How can a binder grip a patch that offers more backbone and polar groups than large hydrophobic side chains? This site, on an adhesin biosynthesis transcription regulatory family protein from Escherichia coli, combines loops rich in glycine, serine and proline with charged residues on helices. The binder is a nanobody, numbered sequentially along its chain. All structures and binding effects here are computed, and none is measured in a laboratory.

Target: MDPQEDFFFFGKSKPYSPVPGSMRDIHFSLLIEISSLHSEKVIMALRGFLVDGYTRKEVCERYSVSPGYFSMALRKLRRTEQAVLQLIPYYVRNREYGSGNLNA

Starting nanobody: QVQLVESGGGSVQPGESLRLSCQASGRILIILAMAWYRQAPGKQRELVARIALSGSTEYGDSAWGRFTISRDNTRNTVYLQMTSLNVEDTAVYYCNGRVLSEDDSDDYDDYWGRGTQVTVSS

Folding the sequences together gives this model.
């Protein structure tokens, strides 16, 4: 199992649609905070889908968000998480190398 | 193919507490959300509490502040802790489960328990 899947919600390469209601609220909030998404309606729709376990159809109707716009917003969240993945080696590596072979 | 079995209902006096449980069994891939609904005689079924796979909760107006929903995903069980019960809480309480469909990963099937009676009387 790729260790990155354990850290990242969108890291699975196979599913194109995440399991509704499977993202923790704090994880969602952090991704939104660092994303380029600003529309309250689409953010509420994304939360309803990812965190609260409603279907795409339900949240798009509830918050008056087009399915195309919703899909684009979901893709932006995925890209945000991928950027976080690329940053990890700069933080984890610093700690690990401080205890690694170079000093033993 | 999925069965939901409620337990913990009964008769209590106003101000007392009850804890409802509902266990899902059968052919289950993933339970997306579990919920408690209630229906008093002559009234529409209403949401009491709902909890998603993520742990996110939603409460109906009548339950807010007095009831707590929780779930144990390893046992496919949902709980409803009810406190400060009053006569208006008398109803049949139904467990609901949204289970990821085996046939379509973007779809779900709804399952309902038979219900458990909660009676609050002085």
């Amino acid at each position: 199992m790729d260790p990155q899947e354990d850290f990242f919600f969108f890291g699975k390469s196979k599913p194109y649609s995440p399991v509704p209601g499977s993202m923790r609220d704090i994880h969602f909030s952090l991704l939104i905070e660092i994303s380029s998404l600003h529309s309250e309606k689409v953010i509420m729709a994304l939360r309803g889908f990812l965190v609260d376990g409603y279907t795409r159809k339900e949240v798009c109707e509830r918050y008056s968000v087009s399915p195309g716009y919703f899909s684009m917003a979901l893709r932006k969240l995925r890209r945000t998480e991928q950027a976080v993945l690329q940053l990890i080696p700069y933080y984890v590596r610093n700690r690990e190398y401080g205890s690694g072979n170079l000093n033993a | 193919q999925v069965q939901l079995v409620e337990s913990g209902g009964g008769s209590v006096q106003p101000g007392e507490s009850l804890r409802l449980s509902c266990q899902a069994s059968g052919r289950i891939l993933i339970i997306l959300a579990m919920a408690w609904y209630r229906q008093a005689p002559g009234k529409q079924r209403e949401l009491v509490a709902r909890i998603a796979l993520s742990g996110s909760t939603e409460y109906g107006d009548s339950a807010w502040g007095r009831f707590t929903i929780s779930r144990d995903n390893t046992r496919n069980t949902v709980y409803l802790q009810m406190t400060s019960l009053n006569v208006e809480d008398t109803a049949v309480y139904y467990c609901n489960g949204r289970v990821l469909s085996e046939d379509d990963s973007d779809d779900y099937d709804d399952y309902w328990g038979r219900g458990t009676q909660v009676t609050v009387s002085s």

## Mutant 1: I30→M + L32→P

In the binder's CDR1, I30 rests on target V19 and L32 on target P20. Predicted binding under these mutations is severely impaired. No reliable pose emerges. Proline may distort the loop, or flexible methionine may fit less snugly than isoleucine.

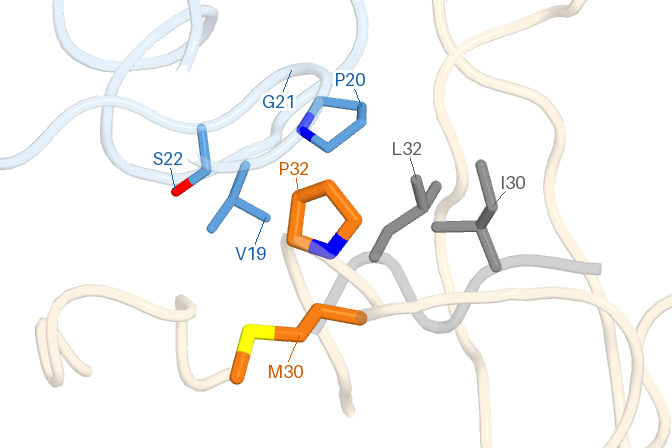
L32→P and I30→M near target V19, P20, G21 and S22, with old side chains gray, new ones orange and target residues blue. In every panel, a dashed line is a polar contact in that particular model; the text follows the consensus of the predictions, so the two can differ.

## Mutant 2: L53→F + R98→Y

Binder L53, in CDR2, lies against target S22, while R98, in CDR3, forms a salt bridge with target E58. For this pair, predicted binding is much lower. The model cannot place the binder with confidence. Tyrosine lacks the charge for that bridge, though phenylalanine's bulk could also matter.

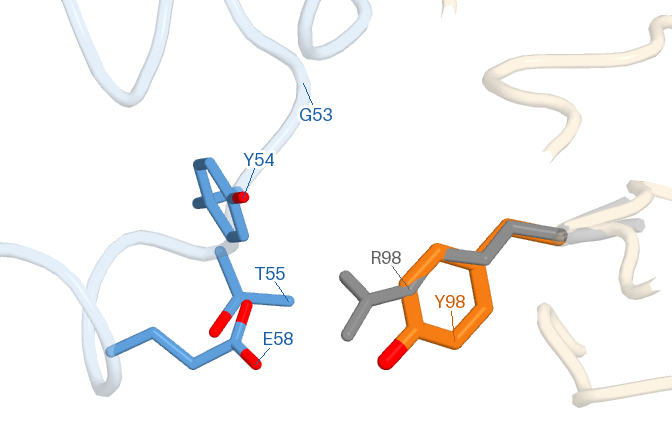
R98→Y, overlaid on the parent pose, near target G53, Y54, T55 and E58.

## Mutant 3: L32→V + S105→P

Binder L32 touches target P20, and S105, in CDR3, has no stable partner. This variant gains predicted affinity and becomes the parent sequence. V32 still meets P20, and P105 makes no steady contact. Binder S54 now also touches target S22, and binder L100 reaches P20. The shorter valine may allow a closer approach, or proline may stiffen CDR3.

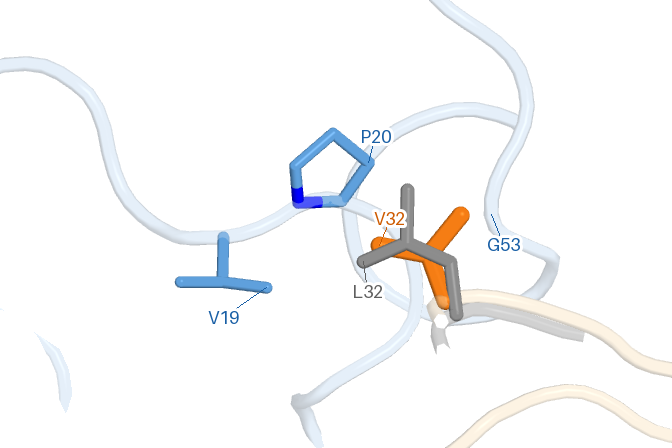
L32→V near target V19, P20 and G53.

## Mutant 4: R50→W + L53→S

Binder R50, in CDR2, hydrogen-bonds to the backbone of target D52 and G53 and lies against target Y54. Binder L53 touches target S22 and makes a backbone hydrogen bond with target G21. The mutant is a far weaker predicted hit than the parent sequence. Its pose is uncertain. Tryptophan probably cannot reproduce arginine's hydrogen bonds, and serine gives up leucine's packing surface.

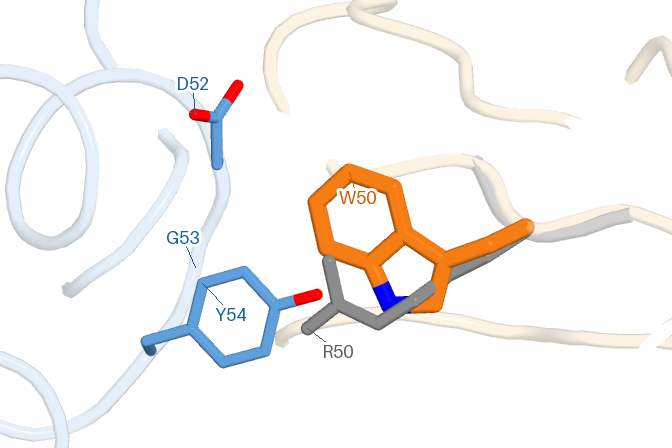
R50→W, overlaid on the parent pose, near target D52, G53 and Y54.

## Mutant 5: R50→Y + D106→N

Binder R50 engages target D52, G53 and Y54, while D106, in CDR3, forms a salt bridge with target R56. After these mutations, the binder is expected to show a large loss in affinity. No dependable complex appears. Each mutation removes a charge from the interface, so either could be responsible.

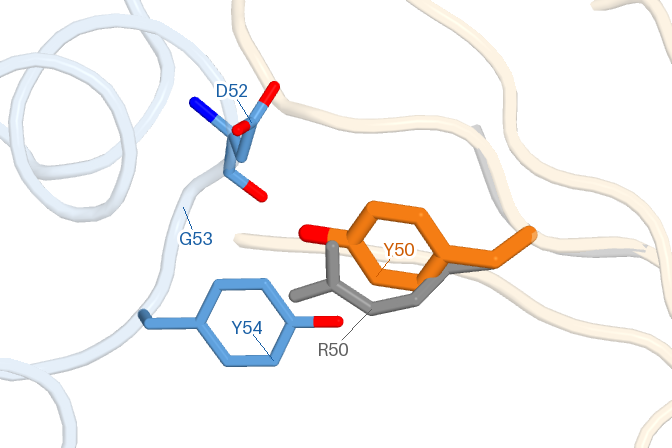
R50→Y, overlaid on the parent pose, near target D52, G53 and Y54.

## Mutant 6: V32→L + R98→Y

Binder V32 sits on target P20, and R98 pairs with target E58. Following these mutations, the target is predicted to be bound far worse than by the parent sequence. The model settles on no pose. Since the starting design accommodates leucine at 32, the missing salt bridge is the likelier cause.

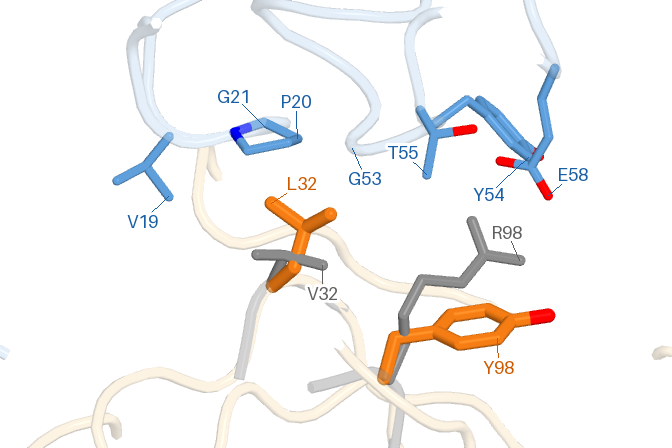
R98→Y and V32→L, overlaid on the parent pose, near target V19, P20, G53 and E58.

## Mutant 7: I30→W + R50→Y

Binder I30 covers target V19, and R50 bonds to the backbone of target D52 and G53. Modelled binding is greatly impaired. There is no trustworthy pose to inspect. Tryptophan may crowd V19, and tyrosine lacks arginine's flexible reach and multiple hydrogen-bond donors.

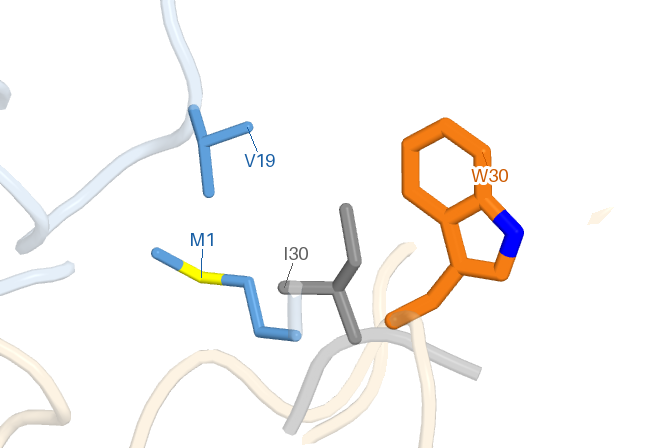
I30→W, overlaid on the parent pose, near target M1 and V19.

## Mutant 8: A52→G + L53→F

Binder A52 touches target D52, and its neighbour L53 meets target G21 and S22. For this mutant, computed binding is much lower. The binder's placement is unresolved. Glycine removes a methyl contact and may loosen CDR2, while phenylalanine may be too broad for the target loop.

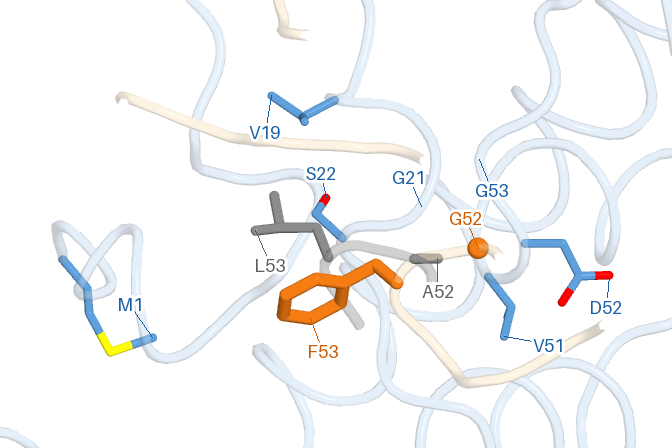
L53→F and A52→G near target G21, S22, V51 and D52.

## Mutant 9: A33→V + S101→N

Neither binder A33, in CDR1, nor S101, in CDR3, contacts the target consistently. The variant gains predicted affinity and takes over as the parent sequence. V33 now packs against target G53, while N101 remains without a steady partner. Binder R50 trades its hydrogen bond to the G53 backbone for one to target Y54. Valine plausibly fills space beside a glycine, which has no side chain, though its effect is not isolated.

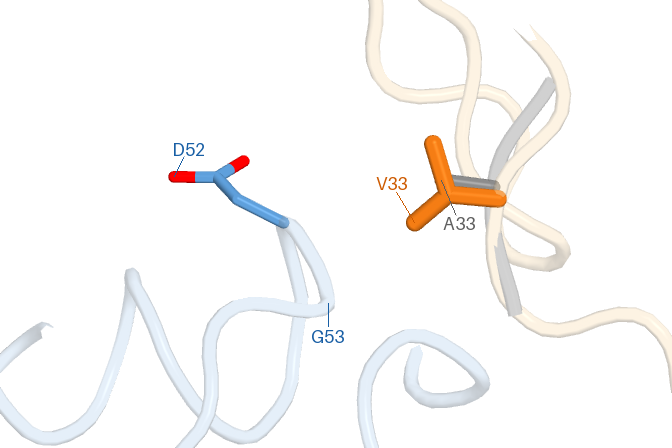
A33→V near target D52 and G53.

## Mutant 10: V32→I + R98→Y

Binder V32 now touches both P20 and G53 of the target, and R98 bridges to target E58. This binder is a far weaker predicted hit than the parent sequence. It yields no credible pose. R98→Y has now accompanied large losses with three different partner mutations, which points to the arginine without clearing isoleucine.

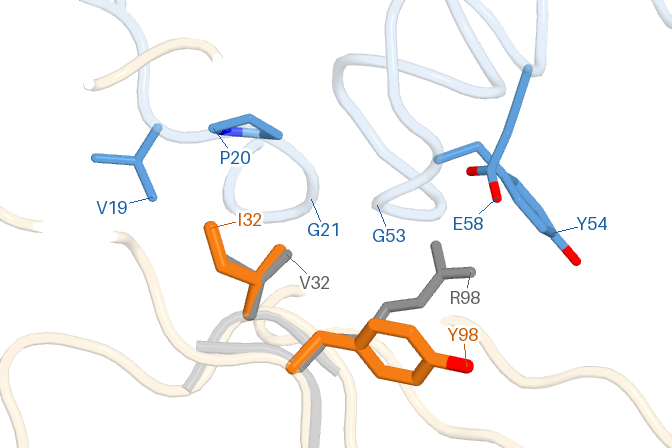
R98→Y and V32→I, overlaid on the parent pose, near target P20, G53 and E58.

## Mutant 11: E58→D + Y108→H

The binder's own E58, in CDR2, hydrogen-bonds to target Y54, and Y108, in CDR3, leans on target T55. After these mutations, the binder is expected to show rough parity in affinity with the parent sequence, which stays in place. D58 keeps the hydrogen bond, but H108 only grazes T55. Binder P105 gains contact with target S17, while binder L100 leaves target P20. A shorter carboxylate apparently suffices at 58.

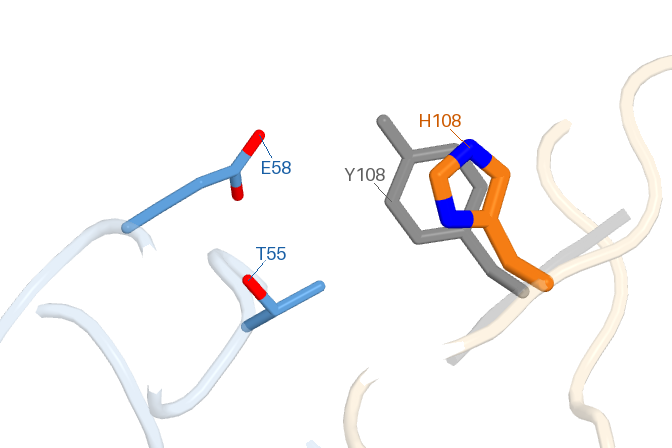
Y108→H near target T55 and E58.

## Mutant 12: V33→Y + R50→Y

Binder V33 rests on target G53, and R50 hydrogen-bonds to target Y54 and the D52 backbone. Following these mutations, the target is bound far worse in the model. No convincing pose forms. Tyrosine may overfill the space at 33, and the recurring losses in mutants lacking R50 suggest that its hydrogen bonds matter.

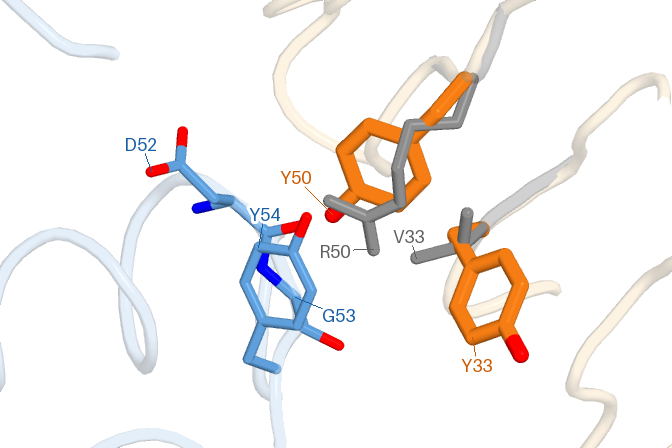
R50→Y and V33→Y, overlaid on the parent pose, near target D52, G53 and Y54.

## Mutant 13: L29→G + Y108→L

Binder L29, in CDR1, has no lasting target contact, while Y108 touches target T55. Predicted binding is improved, and this mutant becomes the parent sequence. L108 keeps the T55 contact, G29 makes none, and binder L100 loses touch with target P20. The contacts do not explain the gain. Leucine may suit threonine's methyl group, or glycine may relax CDR1.

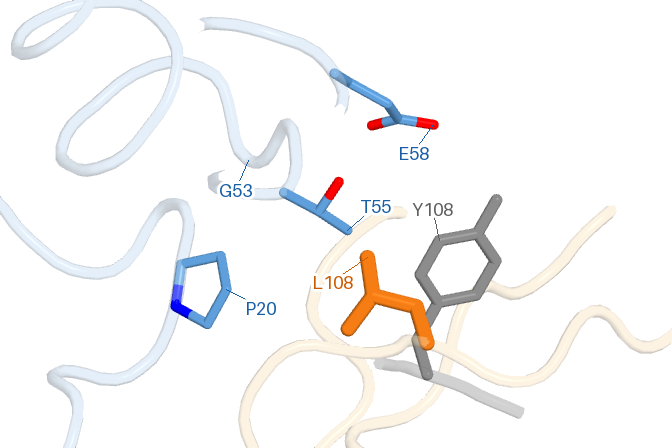
Y108→L near target P20, G53, T55 and E58.

## Mutant 14: A52→L + L108→Y

Binder A52 sits against target D52, and L108 against target T55. For this combination, predicted binding is far lower. The model finds no secure placement. Earlier parents accommodate tyrosine at 108, so leucine at 52 is the main suspect, perhaps forcing hydrophobic bulk against the aspartate.

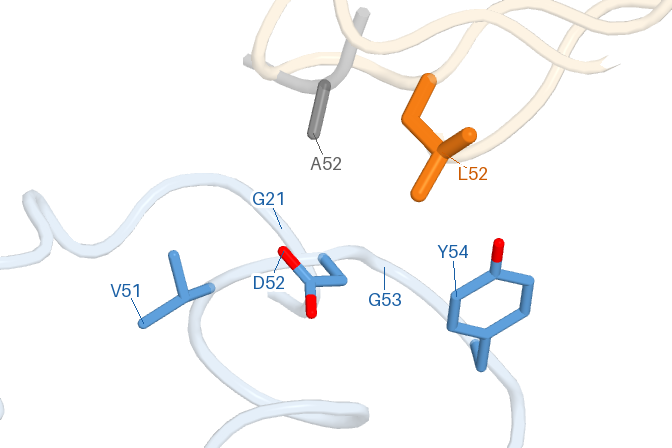
A52→L near target G21, V51, D52, G53 and Y54.

## Mutant 15: L53→I + S54→T

Binder L53 and S54 both make backbone hydrogen bonds with target G21 and touch target S22. S54 also packs against target V51 and bonds to its backbone. This variant loses much of its predicted affinity. I53 only brushes G21 and S22, and T54 touches target S22 and R24 without serine's hydrogen bonds. Binder I30, V32 and A52 lose their contacts with target V19, G53 and D52, respectively. Both new side chains branch next to the backbone, which may disturb the close pairing of the two loops.

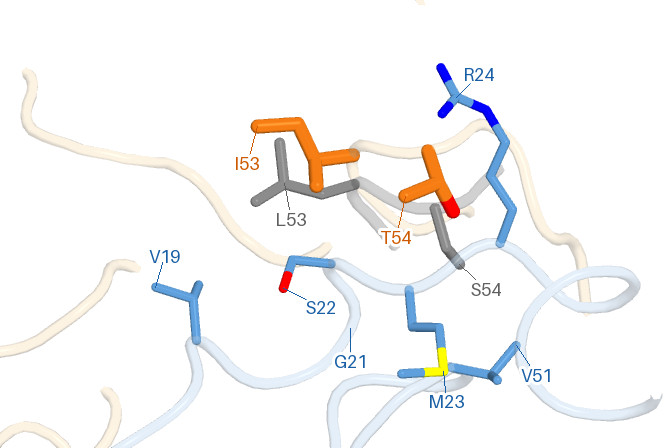
S54→T and L53→I near target G21, S22, R24 and V51.

## Mutant 16: S56→L + E58→N

In the binder's CDR2, S56 touches target V51 and hydrogen-bonds to target D52, while E58 hydrogen-bonds to target Y54. The mutant is a weaker predicted hit than the parent sequence. L56 packs against V51 and D52 but cannot donate a side-chain hydrogen bond, and N58 has no steady contact. The added packing apparently does not repay the lost polar bonds.

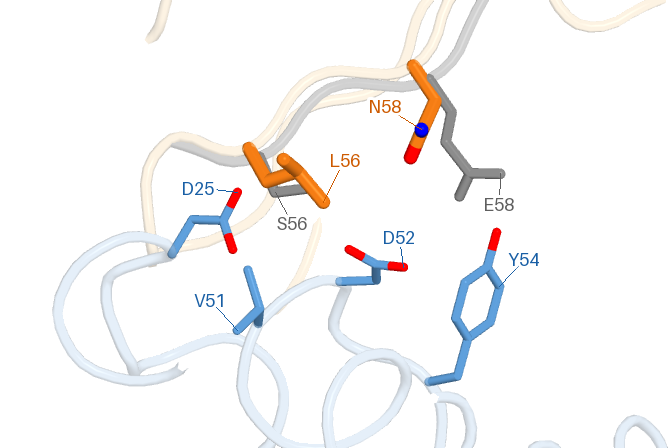
S56→L and E58→N near target V51, D52 and Y54.

## What the predictions favor

The best design is mutant 13, which carries L29→G + L32→V + A33→V + S101→N + S105→P + Y108→L. It is predicted to bind far better than the starting nanobody, with a confidently modelled interface.

Final nanobody: QVQLVESGGGSVQPGESLRLSCQASGRIGIIVVMAWYRQAPGKQRELVARIALSGSTEYGDSAWGRFTISRDNTRNTVYLQMTSLNVEDTAVYYCNGRVLNEDDPDDLDDYWGRGTQVTVSS

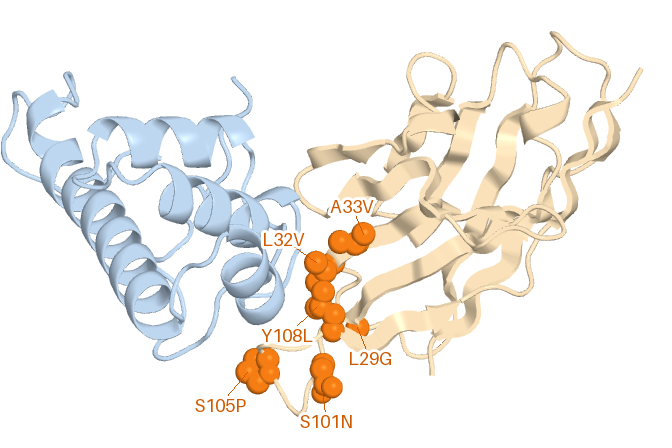
The final complex, with the target pale blue, the binder pale orange and side chains that differ from the start as orange spheres.

Mutations always come in pairs here, so preferences at single positions are inferences. The predictions favor keeping the binder's polar anchors: R50 for target Y54 and the D52 backbone, R98 for target E58, and D106 for target R56 and, in the final model, S17. In CDR2, they favor L53 and S54 along target G21 and S22, alanine at 52 and serine at 56 beside target D52, and a carboxylate at 58 for target Y54.

Around these anchors, modest aliphatic side chains fare best in the model: binder I30 on target V19, V32 and V33 over the target's P20 and G53 patch, and L108 on target T55, with binder P105 resting on target S17. The predictions argue against replacing either arginine with an aromatic residue, adding bulk at binder positions 30, 33, 52 or 53, branching both 53 and 54 next to the backbone, and trading hydrogen bonds for hydrophobic contact.